# Minibinder design against a colicin D immunity domain protein

The target is a colicin D immunity protein domain-containing protein from Pedobacter ginsengisoli, and the sequence used may be a single domain of it.

Target sequence: MQMIKVLDKIHLQKYLHLLSLLCSAKIEVAEFEELFMQIKADDEYWRSGMFDQKIAEVLDALFLDIRDY

Starting binder, a 94-residue minibinder: SEEEELEEMEKEKKEVIKELDKQIKEIKKILKETGDKKLKKLGEKYIKRVEEIKDILKEIEDVEEFEYYSDILSEILELAFLVIIRIARRRLEQ

Modelled complex:
């Protein structure tokens, strides 16, 4: 397994945690949107293009779909 | 052996796709029963995303690549599926 793929999994955890909080009703959709935008804006790993492209595209698309609800 | 790994990958691929199809079927049932246009739109977008992910997984021929994408994408989709289920349940309570 490549070291970069391990790093992808590590850096994905904060986004997976947001989904978990939303599905377990610990936050609402409006709070989910705010936290996603804040966390992503501060995410150097994502901003520098370190995520696998397919993973980043899927994650971003799903979060935007939920945001627009 | 390498042949055994490839055969196991194709078996696992079928199992993952079957689970994704089950999620699609459950979402479609919700969308048929709901009068909430926003939820219908969200559910339709989710189904489109799952179909795109199924295509990605079907095309992977490398065992390590498949394990990587399957593991990560399945977890993301499982959580997103549960979000939609929660939203649908909340609408019924209102």
């Amino acid at each position: 397994m490549q070291m970069i793929k391990v790093l992808d999994k590590i850096h994905l955890q904060k986004y997976l945690h947001l989904l978990s909080l939303l599905c377990s009703a610990k936050i609402e959709v409006a709070e989910f949107e705010e936290l996603f935008m804040q966390i992503k804006a501060d995410d150097e790993y994502w901003r520098s293009g370190m995520f696998d492209q397919k993973i980043a595209e899927v994650l971003d698309a799903l979060f935007l779909d939920i945001r627009d609800y | 052996s390498e042949e055994e790994e490839l055969e196991e990958m194709e078996k696992e691929k079928k199992e993952v796709i079957k689970e994704l199809d089950k999620q699609i079927k459950e979402i479609k049932k919700i969308l048929k029963e709901t009068g909430d246009k926003k939820l219908k739109k969200l559910g339709e977008k989710y189904i489109k995303r799952v179909e795109e992910i199924k295509d990605i997984l079907k095309e992977i021929e490398d065992v390590e690549e498949f394990e990587y994408y399957s593991d990560i994408l399945s977890e993301i989709l499982e959580l997103a599926f549960l979000v939609i289920i929660r939203i649908a349940r909340r609408r019924l309570e209102q």

The site is mostly helical. Target L12, L16, L19, L22, I55, V58, L59 and L62 form a hydrophobic surface, with K5, D8, K9 and D52 toward one end and E28, D65 and Y69 toward the other. The binder covers it with helices 2 and 3.

All structures and effects described here are computed predictions, not measurements. Each mutant is built from and compared with the baseline, the best design so far.

## 1. Y46->F, I53->R, L79->I

This mutant is worth a look, because it is predicted to impair binding severely. In binder helix 2, F46 gives up the tyrosine's faint contact with target L62, and R53 puts a charged residue against hydrophobic target V58. In helix 3, I79 meets target L16 and L19 as the leucine does. The arginine is a plausible cause, but no mutation is tested alone.

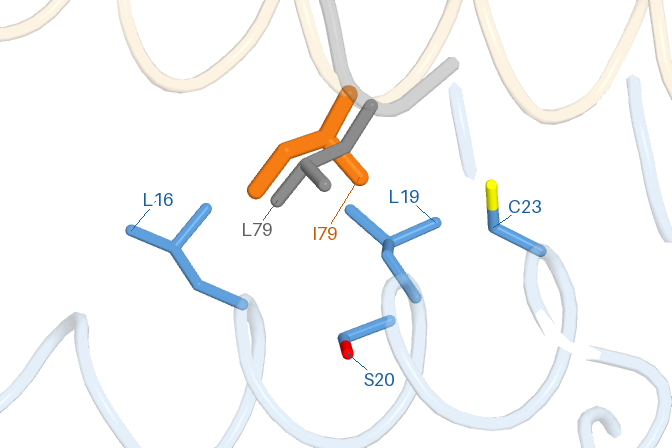
Binder L79->I near target L16, L19, S20 and C23, with the old side chain gray, the new one orange and target residues blue. Each close-up shows one of several predicted models, with close polar atoms joined by dashes; a bond that most other predictions lack is treated as absent in the text.

## 2. I76->W

Under I76->W, predicted binding is far worse. Binder I76, in helix 3, rests against target L59 in the hydrophobic middle of the site. With tryptophan there, the complex cannot be modelled reliably. The large, rigid ring probably needs more room than this spot offers.

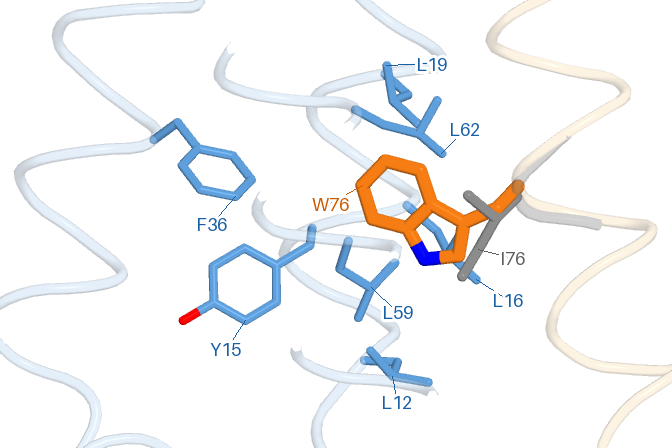
Binder I76->W with target L12, Y15, L16, L19, L59 and L62.

## 3. D36->M, D71->W, I72->L, L79->D

In this binder, these mutations sharply reduce predicted binding, and no dependable arrangement of the complex emerges. In the baseline, loop residue D36 grazes target Y69. Along helix 3, D71 pairs with target K9, I72 touches target K9, L12 and I55, and L79 lies against target L16 and L19. Removing the salt bridge and placing a short, acidic side chain beside leucines could both be costly, though their effects cannot be separated.

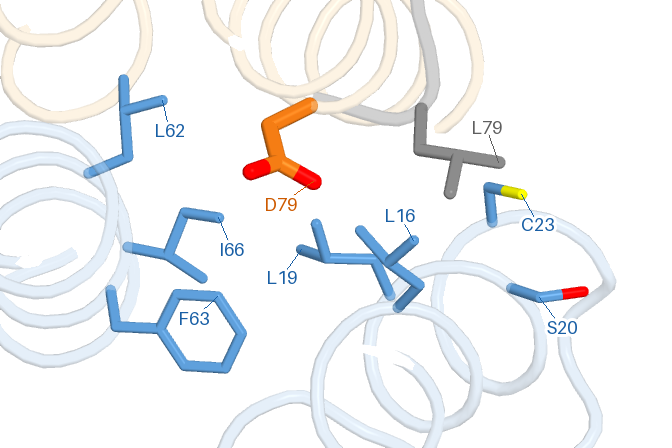
Binder L79->D, laid onto the baseline's pose, near target L16, L19, S20 and C23.

## 4. L73->M, V83->Y, R90->K

After these helix 3 mutations, predicted binding deteriorates. Binder M73 keeps target I55 but exchanges V58 for K54. Where binder V83 meets target L22 and C23, the longer tyrosine reaches target F32 and I66 instead and hydrogen-bonds to E33. Binder K90 lacks the arginine's salt bridge to target E28. The new contacts apparently do not make up for those given away.

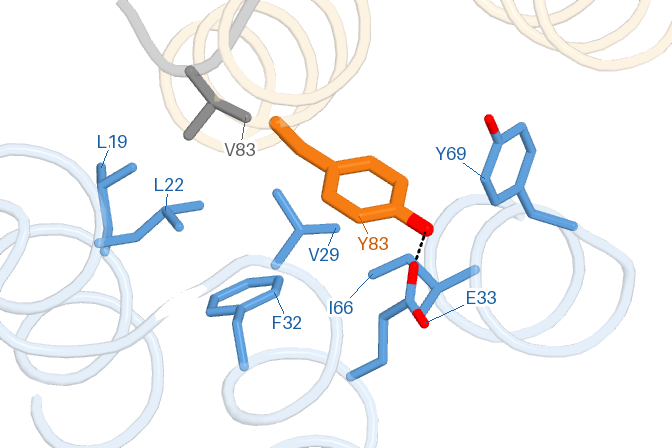
Binder V83->Y with target L22, F32, E33 and I66.

## 5. I76->F

I76->F merits attention, because it is predicted to impair binding greatly. The isoleucine touches target L59, while the phenylalanine reaches in among target L12, Y15, L16, L19, L59 and F63. That looks like richer packing, so the contacts alone do not explain the loss. Together with the tryptophan result, it suggests that an aromatic ring here crowds the target's helices.

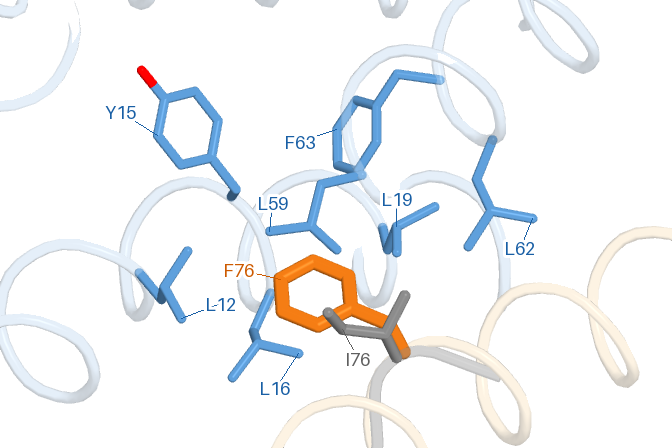
Binder I76->F among target L12, Y15, L16, L19, L59 and F63.

## 6. L42->Y

Under L42->Y, modelled binding is worse. Binder L42, in helix 2, lies against target D65 and Y69. Tyrosine keeps both and adds target I66, while binder A80 meets target L62. No lost contact accounts for the decline, though the larger, more polar side chain may fit less comfortably.

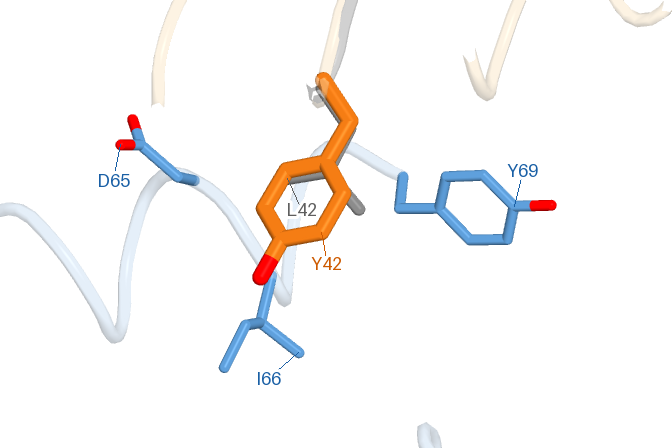
Binder L42->Y beside target D65, I66 and Y69.

## 7. Y68->E

In this binder, Y68->E does not appreciably alter predicted binding. The helix 3 tyrosine lies against target K5, D8, D52 and I55 and hydrogen-bonds to D8. Glutamate instead touches target I4 and hydrogen-bonds to its backbone, and binder Y69 and I72 also pick up I4. This end of the site seems adaptable, but the baseline keeps its tyrosine.

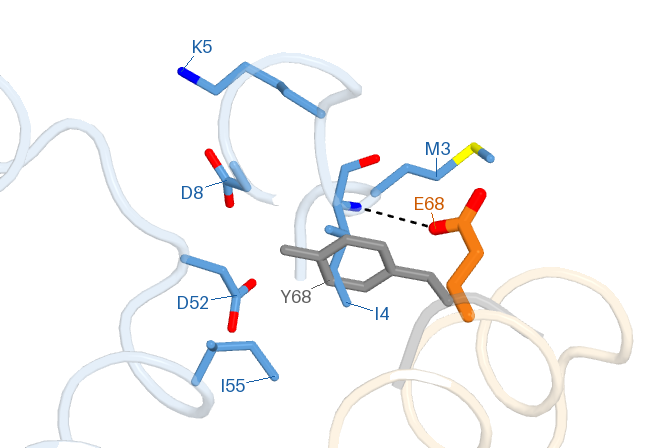
Binder Y68->E with target I4, K5, D8, D52 and I55.

## 8. R86->L

Predicted binding after R86->L remains comparable. Binder R86, late in helix 3, hydrogen-bonds to the backbone of target L22 and I27 and forms a salt bridge with E28. Leucine keeps only the contacts with target C23 and A25, and binder R91 also loses its hydrogen bond to target Y69. These polar links may add little because water competes for them. The mutation is not retained.

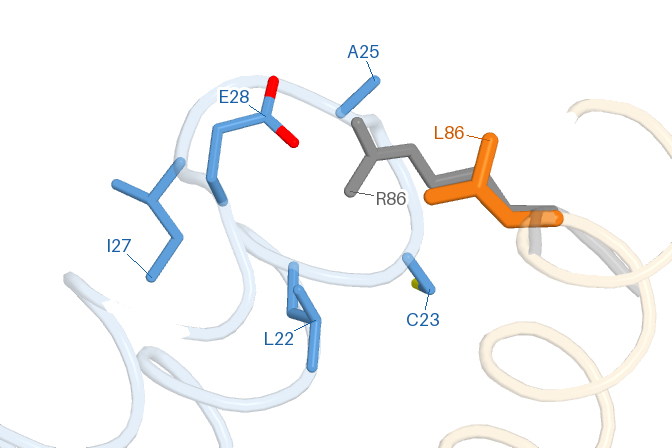
Binder R86->L near target L22, C23, A25, I27 and E28.

## 9. D36->Y, L82->V, R91->I

This combination deserves a look, because it is expected to impair binding heavily. Binder Y36 loses the aspartate's marginal contact with target Y69. In helix 3, V82 still touches target C23, and I91 replaces a hydrogen bond to target Y69 with nonpolar contact. Binder I76 also loses target L59, which may mean the helix sits less well on the hydrophobic surface.

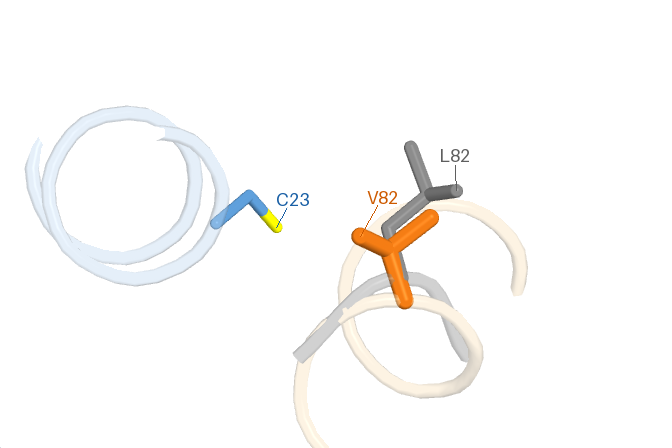
Binder L82->V next to target C23.

## 10. K38->E, F81->R, L82->I, I87->K

Under these mutations, computed binding is much worse. The mutated positions keep their partners: binder E38 in helix 2 and K87 in helix 3 touch target Y69, I82 touches target C23, and position 81 still has no lasting contact. Elsewhere, binder R49, E75 and I76 lose target L62, L16 and L59, respectively. As in mutant 9, a beta-branched residue at 82 accompanies the loss of L59, but neither case isolates it.

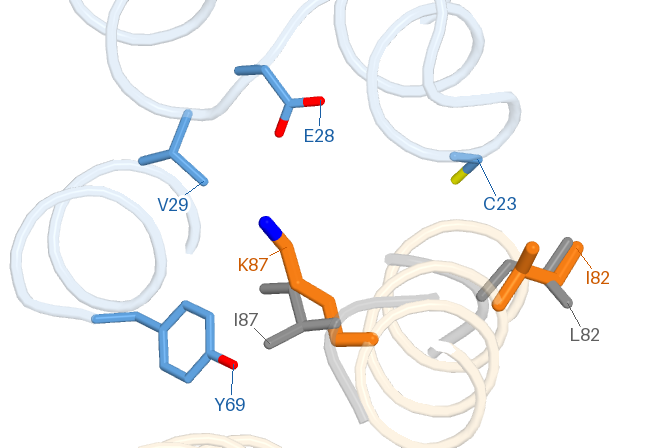
Binder I87->K and L82->I with target C23, E28, V29 and Y69.

## 11. D36->N, Y68->R, Y69->A, L79->P

In this binder, the set is predicted to reduce binding drastically, leaving no trustworthy model of the complex. The change at loop position 36 is conservative, but the others remove the binder tyrosines that cover target D52 and I55, and the leucine facing target L16 and L19. Proline also lacks the backbone NH that a helix needs, so it may distort helix 3.

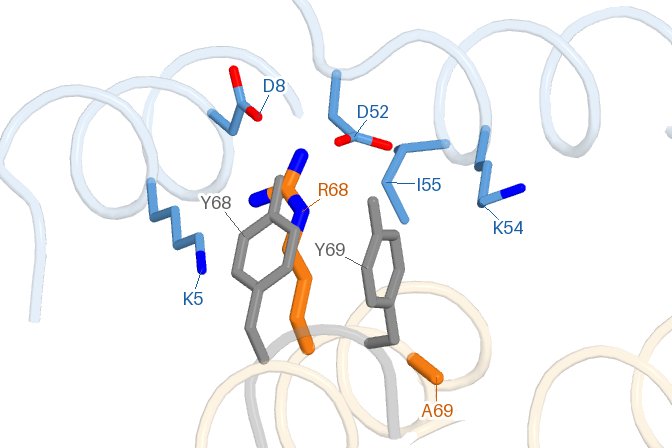
Binder Y68->R and Y69->A, laid onto the baseline's pose, with target K5, D8, D52, K54 and I55.

## 12. Y69->M, I87->K, R90->K, R91->W

With these helix 3 mutations, modelled binding deteriorates. Binder M69 still meets target D52, K54 and I55 but cannot reproduce the tyrosine's hydrogen bond to D52. Binder K87 stays against target Y69, now bringing a charge, while K90 and W91 give up the arginines' links to target E28 and Y69. Several small losses may be adding up.

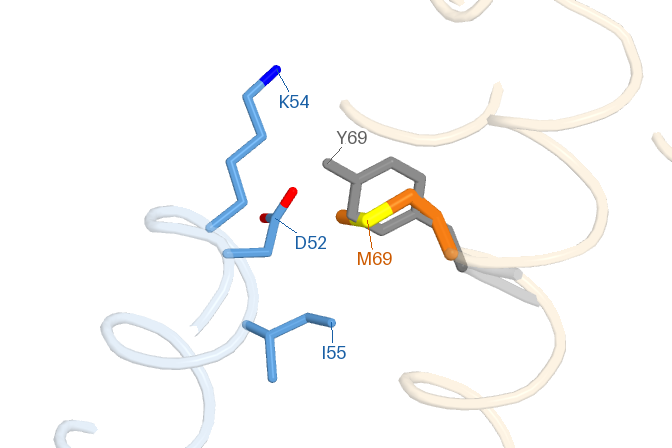
Binder Y69->M against target D52, K54 and I55.

## 13. D36->E, R86->K, R90->K

These mutations are worth examining, because they leave predicted binding about where it is. Binder E36, longer than aspartate, hydrogen-bonds to target Y69. Binder K86 keeps only target C23, and K90 merely brushes target E28, so both salt bridges to E28 are gone. Like mutant 8, this suggests they are dispensable, although the new hydrogen bond could be compensating. The baseline is unchanged.

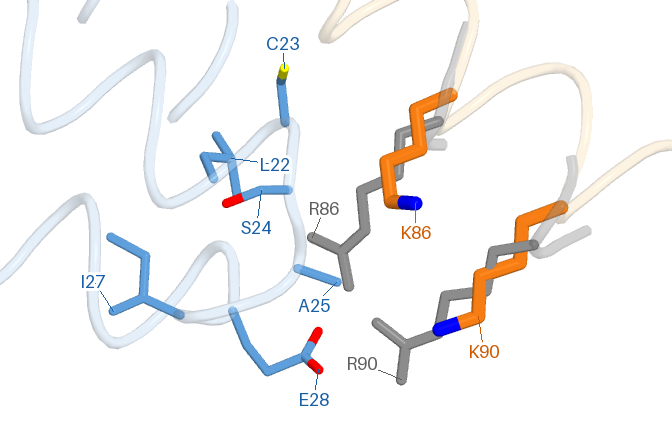
Binder R86->K and R90->K near target L22, C23, I27 and E28.

## 14. I72->L

Under I72->L, predicted binding is better, and this mutant becomes the baseline. Binder L72 touches the same target residues as the isoleucine: K9, L12 and I55. Nearby, binder I76 gains target L12, and in helix 2 Y46 gains target L62 while R49 loses its salt bridge to target D65. Leucine's branching and greater helix preference may seat helix 3 more snugly. The drop in mutant 3, which shares this mutation, probably comes from its other changes.

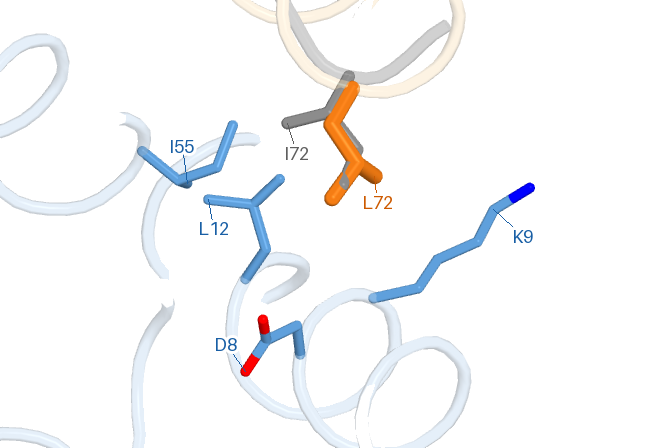
Binder I72->L with target D8, K9, L12 and I55.

## 15. L39->I, K45->H, I87->Y

In this binder, these mutations greatly reduce expected binding. In helix 2, I39 makes firmer contact with target Y69, and H45 adds a hydrogen bond to target D65. In helix 3, Y87 keeps target Y69 and adds V29. Against these gains, binder Y46 loses target L62 and binder V83 loses target I66. The contacts do not clearly account for so large a fall.

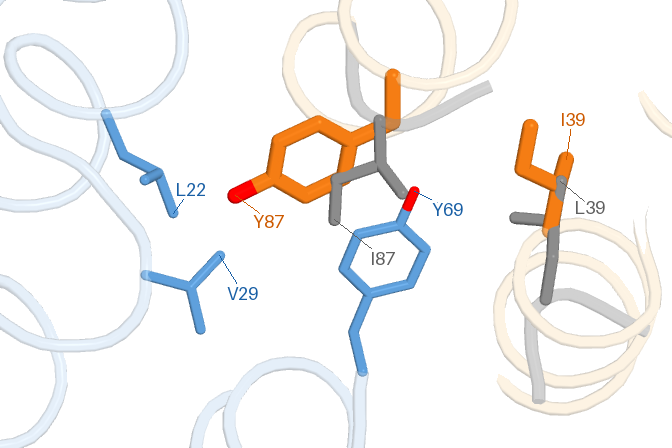
Binder I87->Y and L39->I around target L22, V29 and Y69.

## 16. K13->R, K45->N, Y68->F, I87->F

Predicted binding after these mutations improves, and all are carried into the baseline. Binder position 13, in helix 1, stays clear of the target. N45 adds a hydrogen bond to target D65, and F68 keeps the tyrosine's neighbours without its hydrogen bond to target D8. Where binder I87 touches only target Y69, F87 also reaches L22 and V29.

A ring without a hydroxyl may suit that hydrophobic patch. Mutant 15 has tyrosine there, and also a hydrogen bond from position 45, which makes F87 an appealing explanation, but no mutant isolates it.

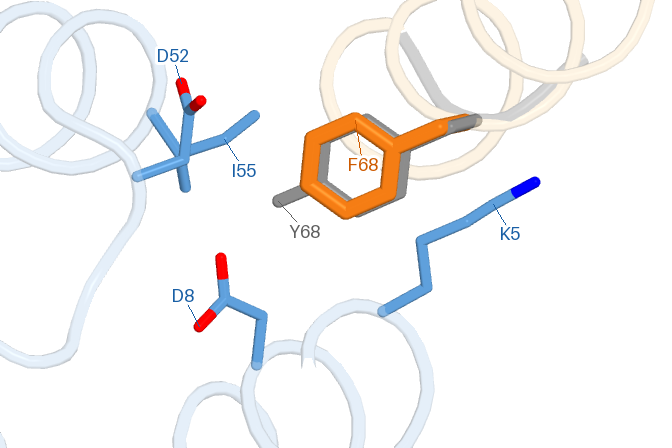
Binder Y68->F against target K5, D8, D52 and I55.

## 17. I56->F, L79->K, A80->G

This mutant is worth a look, because it is predicted to improve binding, and it becomes the baseline. Binder F56, in helix 2, lies against target K54 as the isoleucine does. Binder K79 gives up target L16 but keeps L19 and hydrogen-bonds to S20. G80 only grazes target L62, and binder I76 loses target L16.

Lysine may suit this boundary because its long carbon chain can cover a leucine while its tip reaches a polar partner, which the aspartate of mutant 3 is too short to do. The credit still belongs to the set.

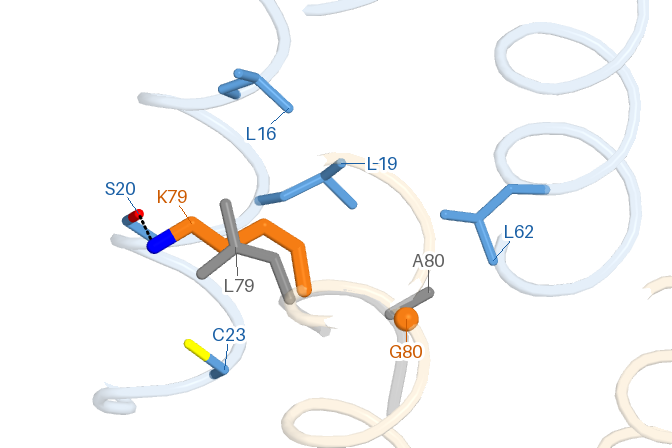
Binder L79->K and A80->G near target L16, L19, S20 and L62.

## 18. Y69->R, L82->S, F87->W

Under these mutations, predicted binding is far worse, so the baseline stands. Binder R69 forms a salt bridge with target D52 but loses the tyrosine's cover over K54 and I55. S82 still touches target C23 with less nonpolar surface, and W87 adds target I66. Hydrogen bonds from binder D36 to target Y69 and from binder R86 to the target I27 backbone disappear. Lost packing or an oversized ring could be responsible.

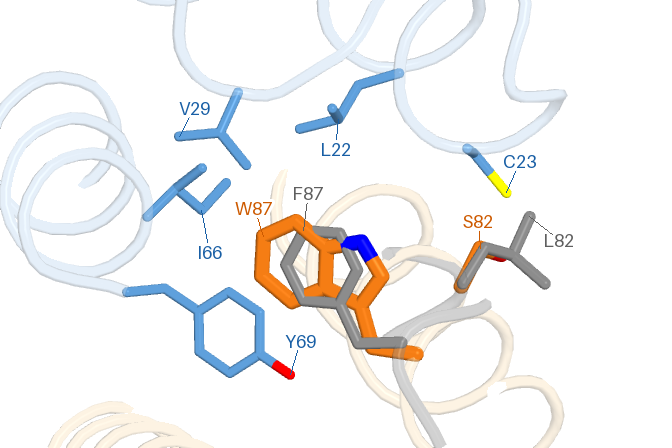
Binder F87->W and L82->S with target L22, C23, V29, I66 and Y69.

## The final design

Mutant 17 is the best overall, with a confidently modelled interface and far better predicted binding than the start. It carries K13->R, K45->N, I56->F, Y68->F, I72->L, L79->K, A80->G and I87->F.

Final sequence: SEEEELEEMEKERKEVIKELDKQIKEIKKILKETGDKKLKKLGENYIKRVEEIKDFLKEIEDVEEFEFYSDLLSEILEKGFLVIIRFARRRLEQ

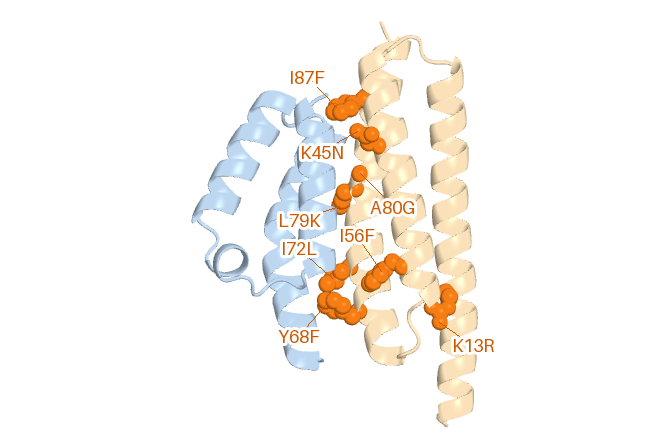
The final complex, with the target pale blue, the binder pale orange and side chains that differ from the start as orange spheres.

## What the target wants

The predictions favor a helix laying medium-sized aliphatic side chains along target L12, I55, V58 and L59. Leucine at binder position 72 is the only gain shown by a lone mutation. Position 76 does best as isoleucine, with phenylalanine and tryptophan both strongly disfavored, and leucine beats tyrosine at 42.

Combined mutants give weaker evidence for the rest. They favor keeping binder Y69 over target D52, K54 and I55, and binder L73, L82 and V83. They also point to phenylalanine at 87 against target L22, V29 and Y69, lysine at 79 between target L19 and S20, and asparagine at 45 beside target D65. Position 68 and the arginines facing target E28 appear more forgiving.

The modelled results argue against aromatic bulk in the middle of the site, aspartate or proline at 79, and treating extra contacts as evidence of a better fit.